# A helical minibinder against the transcriptional repressor NrdR

A phenylalanine on a loop between helices is the landmark of this site on the transcriptional repressor NrdR. Charged residues flank it, and the neighboring helices present a largely nonpolar surface. All structures and binding changes described here are a computational model's predictions, not experimental observations.

Target sequence: MRCPFCAHDDSQVKDSRPTDDGAAIRRRRQCEGCGARFTTFERIQLREMTVVKSDGRREVFDRSKLERSISVACRKRPVDPARIERLATAIQRQIETSGDSEIPAASVGGMVMDGLKALDSVAYIRFASVYKDFREAKDFEDFAGAVSEAGRDG

Starting binder: GRPPLATLLAFYRLAGRLYMNQPNASPRFRRQIRRAARELFRGVRTPEEADRAGRRWFAELDRLDRAQ

Predicted complex (target, then binder):
């Protein structure tokens, strides 16, 4: 593992623990060249996936970018970080098992929106405001009706 | 493309309702949200106008939420 501080290739694993969702191994490392300490995550990648943007640009699916986007939507919301991690893992697996080598960015955004509906409605609406990939007004009216019914005392 | 005007307006109304229905939403916070909605969406007639107003709307919702 190349050290991010000095570029030395050798490091010693000092500790290994599964993450809260069990989908990765967190390893604490110390560089054998400079002594710097850093953490790595070992995750299963079933295969490399390409995300296709609406303008035709292509980029490799980035789990960290996905998780950051979900975390930003959940900023200052009462959402357990472990639930965010589990959602990111579930989306990654859904993409990897879809049978296609490429996936539209809009489809990834839809998966995030579906997950956020279950996590936190304010996080959902904040995320949806950026992506604006609505199918029909009915989708939002149905969701709004369900929320109004549950929260009519407000 | 861009969603129809009715869809955008329904979406923005939902957003305001969700912010106002938070457990910690004060009466003042709710009044501020209602006032902002009236000002930002006054005279909005096209999807392009709604989209511009919507960006300011979410910025204002977040600002008011942070301030309460």
């Amino acid at each position: 593992m190349r050290c991010p501080f000095c570029a030395h290739d050798d490091s010693q694993v000092k500790d290994s623990r599964p993450t809260d969702d069990g989908a990765a191994i967190r390893r604490r490392r110390q560089c054998e060249g400079c002594g710097a300490r850093f953490t790595t995550f070992e995750r299963i990648q079933l295969r490399e996936m390409t995300v296709v943007k609406s303008d035709g640009r292509r980029e490799v699916f980035d789990r960290s970018k996905l998780e950051r986007s979900i975390s930003v939507a959940c900023r200052k919301r009462p959402v357990d970080p472990a639930r965010i991690e589990r959602l990111a893992t579930a989306i990654q697996r859904q993409i990897e098992t879809s049978g296609d080598s490429e996936i539209p960015a809009a489809s990834v955004g839809g998966m995030v929106m579906d997950g956020l509906k279950a996590l936190d409605s304010v996080a959902y609406i904040r995320f949806a405001s950026v992506y604006k990939d609505f199918r029909e007004a009915k989708d939002f009216e149905d969701f709004a009706g369900a929320v109004s019914e549950a929260g009519r005392d407000g | 493309g861009r969603p129809p005007l009715a869809t955008l307006l329904a979406f923005y109304r939902l957003a305001g309702r969700l912010y106002m229905n938070q457990p910690n939403a004060s009466p003042r916070f709710r009044r501020q949200i209602r006032r902002a909605a009236r000002e930002l969406f006054r005279g909005v007639r096209t999807p392009e106008e709604a989209d511009r107003a919507g960006r300011r709307w979410f910025a204002e919702l977040d600002r008011l939420d942070r301030a309460q």

In the starting model, the binder's first helix lay against target Ile125, Phe134, Phe140 and Phe143, while its third helix formed salt bridges with target Arg126 and Lys132. Each mutant was compared with the reference, meaning the best design up to that point. Below, residues numbered up to 68 belong to the binder, and higher numbers to the target.

## 1. Leu14 to Phe

Leu14 to Phe, in the first helix, came out behind in the prediction. The leucine had rested against target Ile125 and Phe143, and the mutant could not be placed reliably. A rigid ring may have fitted this space less well than a branched chain. Leu14 stayed.

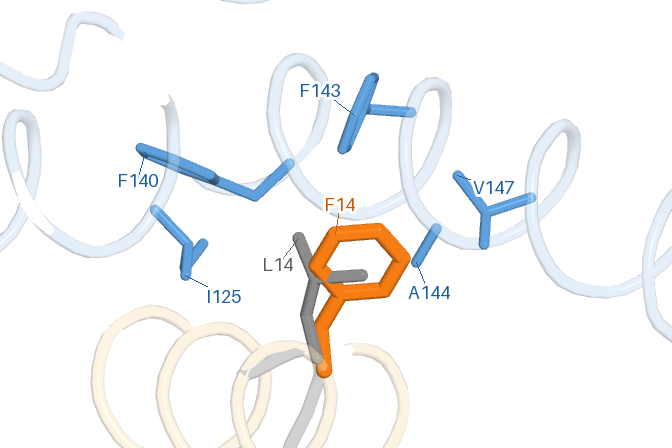
Leu14 to Phe, overlaid on the reference pose near target Ile125, Phe140 and Phe143, with the old side chain gray, the new one orange and target residues blue. Each close-up shows one of several predicted models, with close polar atoms joined by dashes; the text counts only contacts that most of the models share.

## 2. Asp62 to Ser

Changing Asp62 to Ser in the third helix made predicted binding much weaker. The aspartate had formed a salt bridge with target Arg126, which a neutral hydroxyl cannot replace. No dependable pose emerged, and the change was dropped.

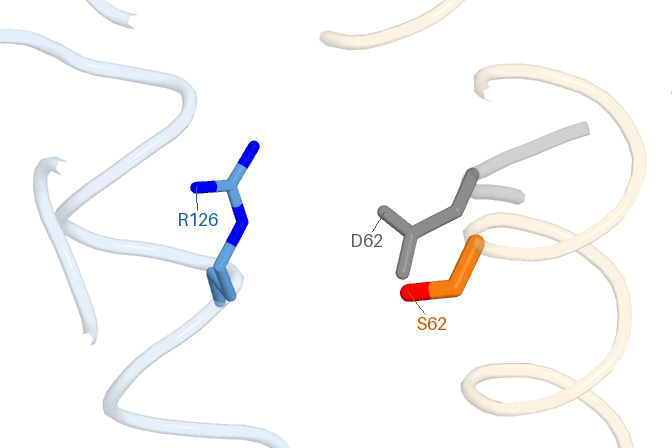
Asp62 to Ser, with target Arg126.

## 3. Asp62 to Ala

Asp62 to Ala was strongly disfavored by the calculation. It too removed the partner of target Arg126 and left the pose uncertain. Since polar and nonpolar replacements fared alike, the lost negative charge was the likely cause. Asp62 was retained.

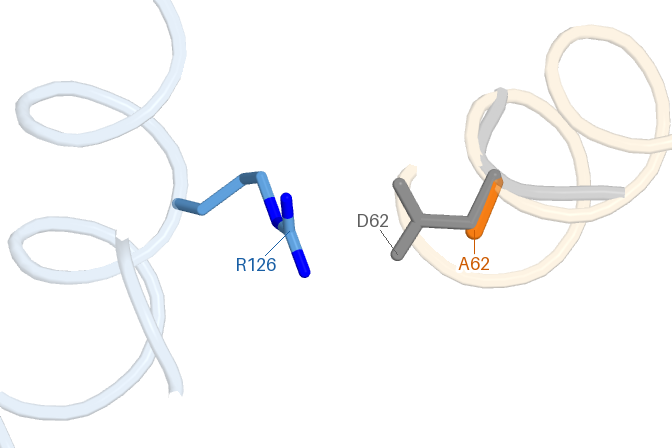
Asp62 to Ala, overlaid on the reference pose beside target Arg126.

## 4. Gln22 to Met

Predicted binding was reduced by Gln22 to Met, in the loop after the first helix. Methionine kept the contact with target Val122 but lost the hydrogen bond to Arg77. Elsewhere, binder Tyr19 traded packing against Arg126 for a hydrogen bond, and Asp65 gained a salt bridge to that arginine. These gains apparently did not compensate, and Gln22 stayed.

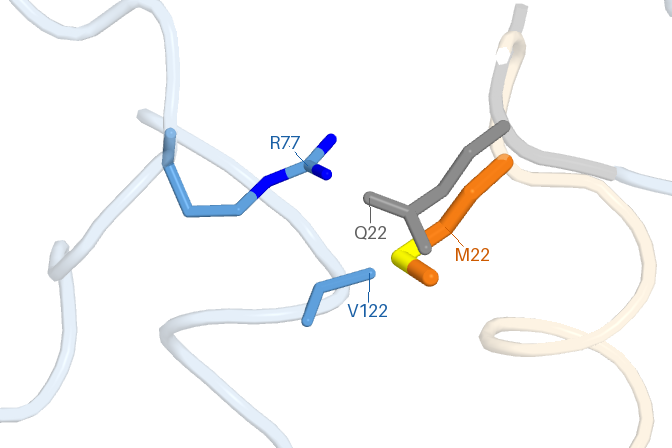
Gln22 to Met, with target Arg77 and Val122.

## 5. Asn21 to Tyr

With Asn21 changed to Tyr at the end of the first helix, predicted binding was weaker. The asparagine had only grazed target Gly151, and the mutant had no trustworthy pose. So slight a contact does not explain the loss. The reference stood.

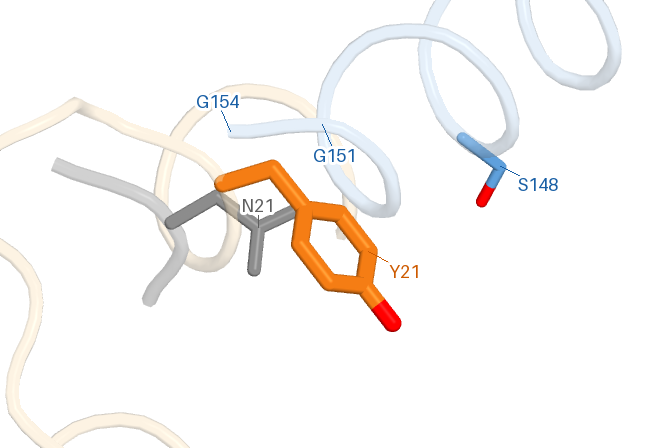
Asn21 to Tyr, with target Ser148, Gly151 and Gly154.

## 6. Ala15 to Leu

Ala15 to Leu, in the first helix, came out far behind in the prediction. The alanine's methyl group had sat against target Ile125, whereas the mutant's placement was uncertain. The helices probably approached too closely here to admit leucine, and alanine was kept.

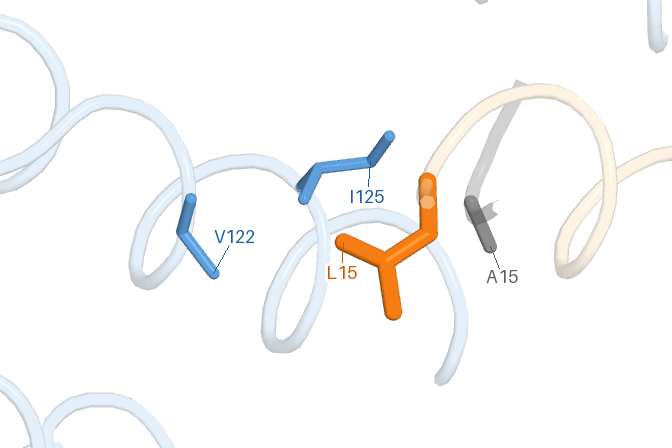
Ala15 to Leu, with target Val122 and Ile125.

## 7. Arg17 to Leu

Changing Arg17 to Leu in the first helix made predicted binding much stronger. The arginine had made no lasting target contact, but leucine settled against Ala144. Binder Leu14 also gained contact with Phe140 and Leu18 with Phe143, while Asn21 hydrogen-bonded to the backbone of Val147. Replacing a flexible, charged chain seemed to extend the nonpolar face and seat the helix better. This mutant became the reference.

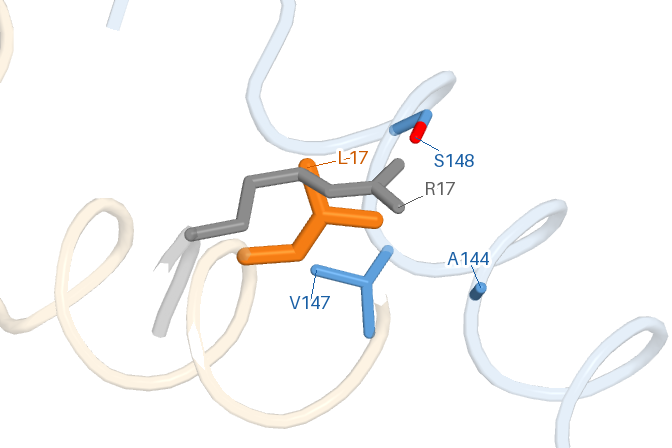
Arg17 to Leu, with target Ala144, Val147 and Ser148.

## 8. Thr7 to Phe

Predicted binding was greatly reduced by Thr7 to Phe, early in the first helix. Threonine had touched target Ala137 and Phe140; the ring met Phe140 and Phe143, and the binder shifted. New contacts formed, including binder Pro3 with Arg135, but Phe11 and Leu14 both lost Phe140, and Leu14 lost Ala144. The bulky ring appeared to displace its neighbors, and it was not kept.

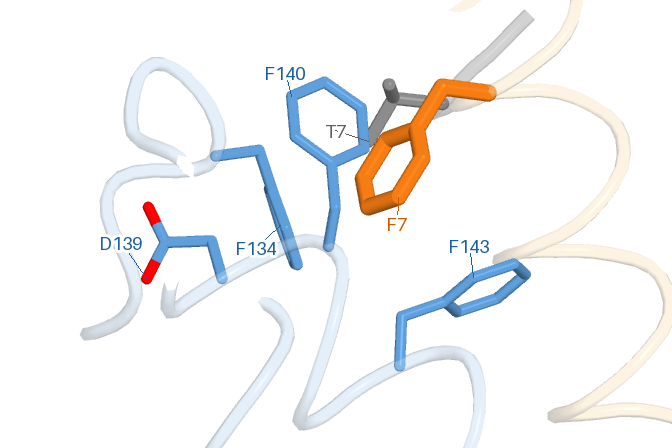
Thr7 to Phe, with the old binder overlaid on the new pose near target Phe134, Phe140 and Phe143.

## 9. Phe11 to Met

Phe11 to Met, in the middle of the first helix, was favored by the calculation. Methionine kept the ring's contacts with target Ile125, Ala128, Ser129 and Phe140, though not Phe134. Binder Thr7 gained contact with Glu136 and a hydrogen bond to the Ala137 backbone, Pro3 exchanged Phe134 for Lys132, and Leu18 lost Val147. A slimmer, flexible chain may have let the helix settle more comfortably. Met11 joined Leu17 in the reference.

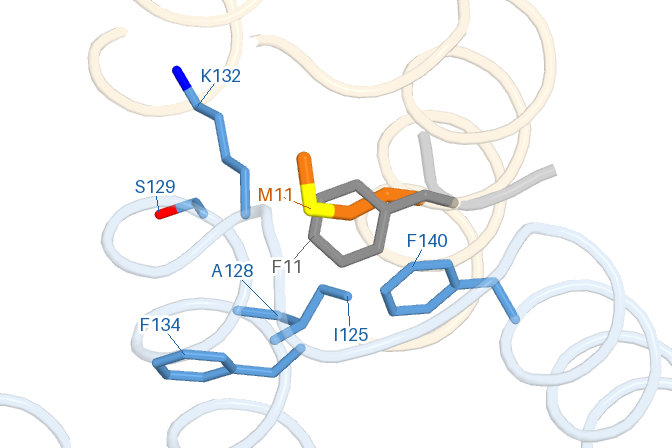
Phe11 to Met, with target Ile125, Ala128, Ser129, Phe134 and Phe140.

## 10. Thr7 to Pro

Predicted binding was improved by Thr7 to Pro. Proline gave up target Phe140 and the hydrogen bond to Ala137, but lay along Phe134, Arg135, Glu136 and Ala137. Binder Arg2 gained a backbone hydrogen bond to Arg135, Pro4 met the same residue, and Pro3 regained Phe134. Met11 lost Ala128, while Arg66 was no longer close to the like-charged Lys76.

Proline is often tolerated in a helix's first turn, and its compact ring probably suited the target loop where phenylalanine had been too large. The change was carried forward.

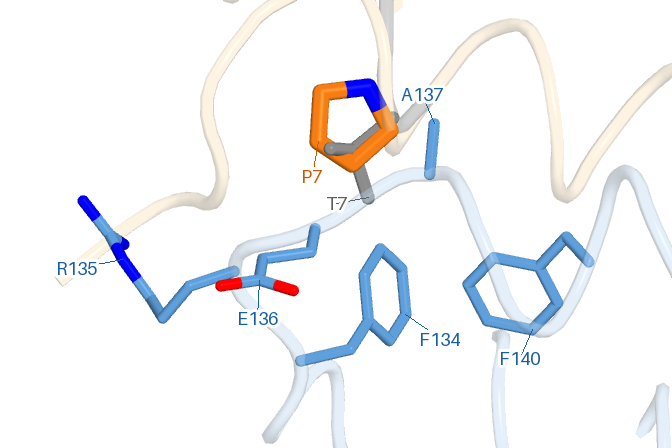
Thr7 to Pro, with target Phe134, Arg135, Glu136 and Ala137.

## 11. Asp65 to Glu

Asp65 to Glu, in the third helix, left predicted binding essentially unchanged. Aspartate had only brushed target Arg77, while the longer glutamate formed salt bridges with Arg77 and Arg126. Exposed ion pairs may gain little over contact with water. The reference kept Asp65.

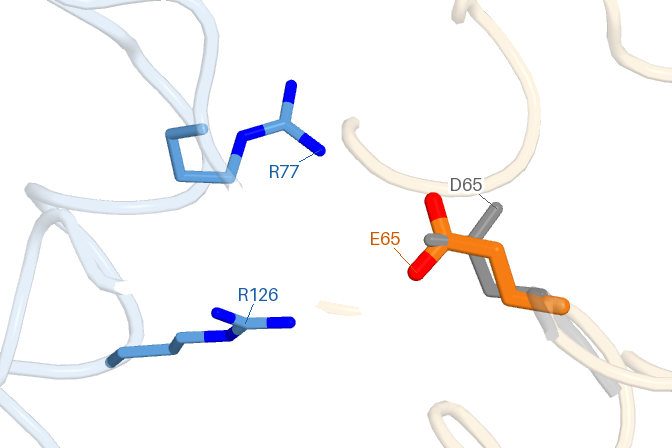
Asp65 to Glu, with target Arg77 and Arg126.

## 12. Asp51 to Asn

With Asp51 changed to Asn in the third helix, predicted binding was much weaker. The aspartate had formed a salt bridge with target Lys132, and the mutant could not be positioned with confidence. Asparagine has nearly the same shape, which pointed to charge as the important feature. Asp51 stayed.

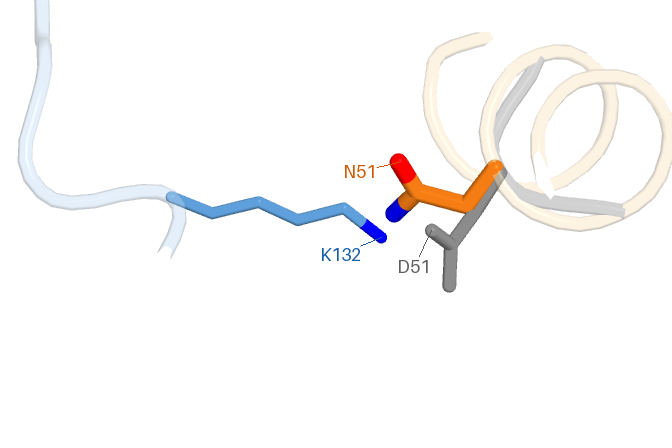
Asp51 to Asn, overlaid on the reference pose beside target Lys132.

## 13. Trp57 to Phe

Trp57 to Phe, also in the third helix, came out about level in the prediction. Neither ring made sustained contact with the target, consistent with a position outside the interface. The tryptophan was retained.

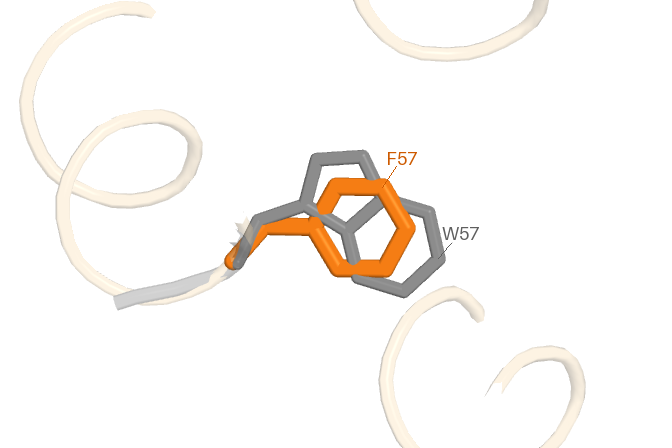
Trp57 to Phe, with no target residue close enough to be drawn.

## 14. Asp65 to Leu

The calculation strongly disfavored Asp65 to Leu. Although the aspartate had scarcely touched target Arg77, its replacement left no reliable pose. Given that glutamate had been tolerated, this position seemed to prefer a negative charge near the target's arginines, even without a steady salt bridge. The change was discarded.

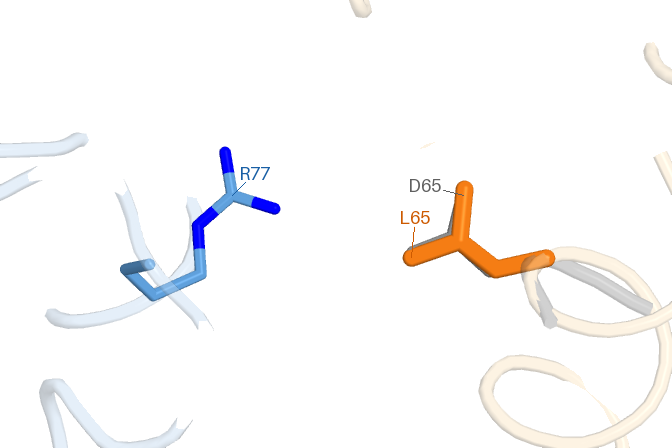
Asp65 to Leu, overlaid on the reference pose beside target Arg77.

## 15. Leu8 to Phe

Predicted binding was sharply reduced by Leu8 to Phe in the first helix. Leucine had nestled against target Lys132 and Phe134, and the mutant's pose was uncertain. The larger ring may have crowded this loop. Leu8 remained.

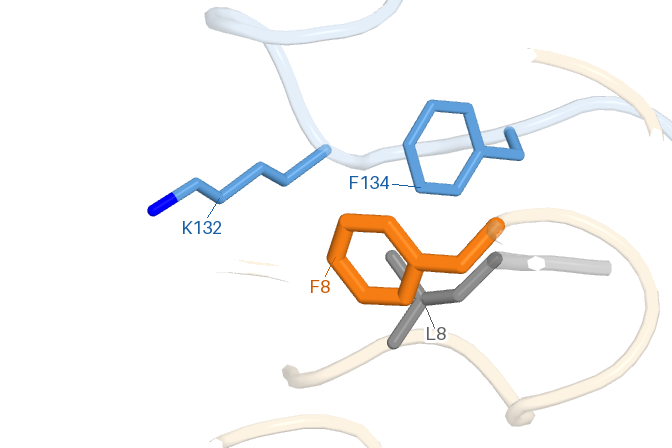
Leu8 to Phe, with target Lys132 and Phe134.

## 16. Pro3 to Phe

Pro3 to Phe, in the binder's N-terminal loop, fell far behind in the prediction. Proline had also touched target Lys132 and Phe134, and no convincing pose was found without it. Added bulk, lost backbone rigidity or both could have been responsible. Pro3 was kept.

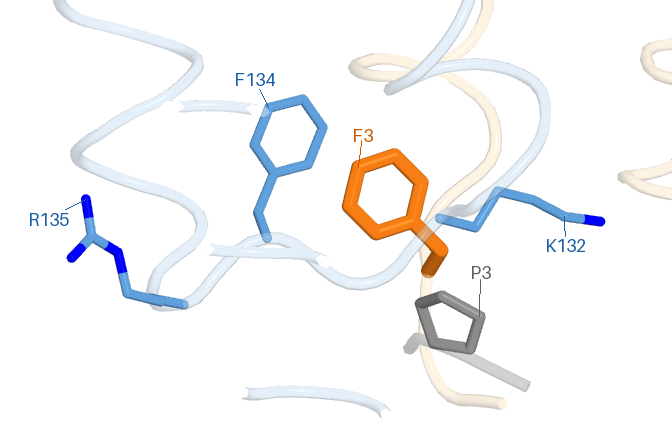
Pro3 to Phe, with target Lys132, Phe134 and Arg135.

## 17. Met11 to Trp

Changing Met11 to Trp made predicted binding much weaker. In the reference, methionine lay among target Ile125, Ser129, Phe134 and Phe140; the mutant could not be placed dependably. The order of methionine, then phenylalanine, then tryptophan suggested a pocket with limited room. Met11 stayed.

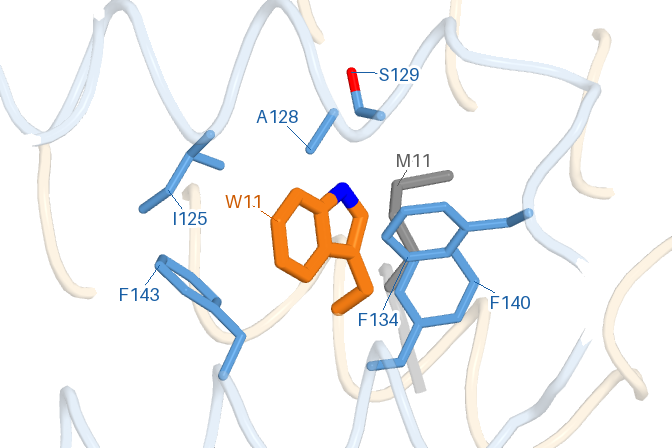
Met11 to Trp, with target Ile125, Ala128, Ser129, Phe134, Phe140 and Phe143.

## The final design

The best design was mutant 10, which combined Arg17 to Leu, Phe11 to Met and Thr7 to Pro. It came out far ahead of the start in the prediction, and its interface was modelled with confidence.

Final binder: GRPPLAPLLAMYRLAGLLYMNQPNASPRFRRQIRRAARELFRGVRTPEEADRAGRRWFAELDRLDRAQ

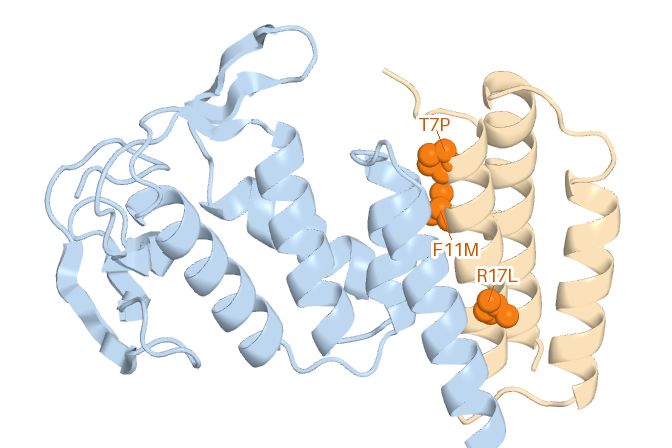
The final complex, with the target pale blue, the binder pale orange and the side chains that differ from the start as orange spheres.

## What the target wants from a binder

The predictions favored a nonpolar first helix with side chains of modest size. Binder Met11, Leu14, Leu17 and Leu18 covered the surface formed by target Ile125, Phe140, Phe143 and Ala144, with a small Ala15 against Ile125 and Phe58 contributing from the third helix. At the loop around target Phe134, the favored set was Pro3, Pro7 and Leu8.

Around this core, the calculation preferred a hydrogen-bonding Gln22 for target Arg77, a negative Asp51 for Lys132, and either Asp or Glu at position 65. Asp62 was also preferred when tested, although its salt bridge to Arg126 was not among the final model's contacts.

The changes to avoid, according to the predictions, were neutralizing those acidic residues, enlarging Ala15, and placing aromatic rings at binder positions 3, 7, 8, 11, 14 or 21.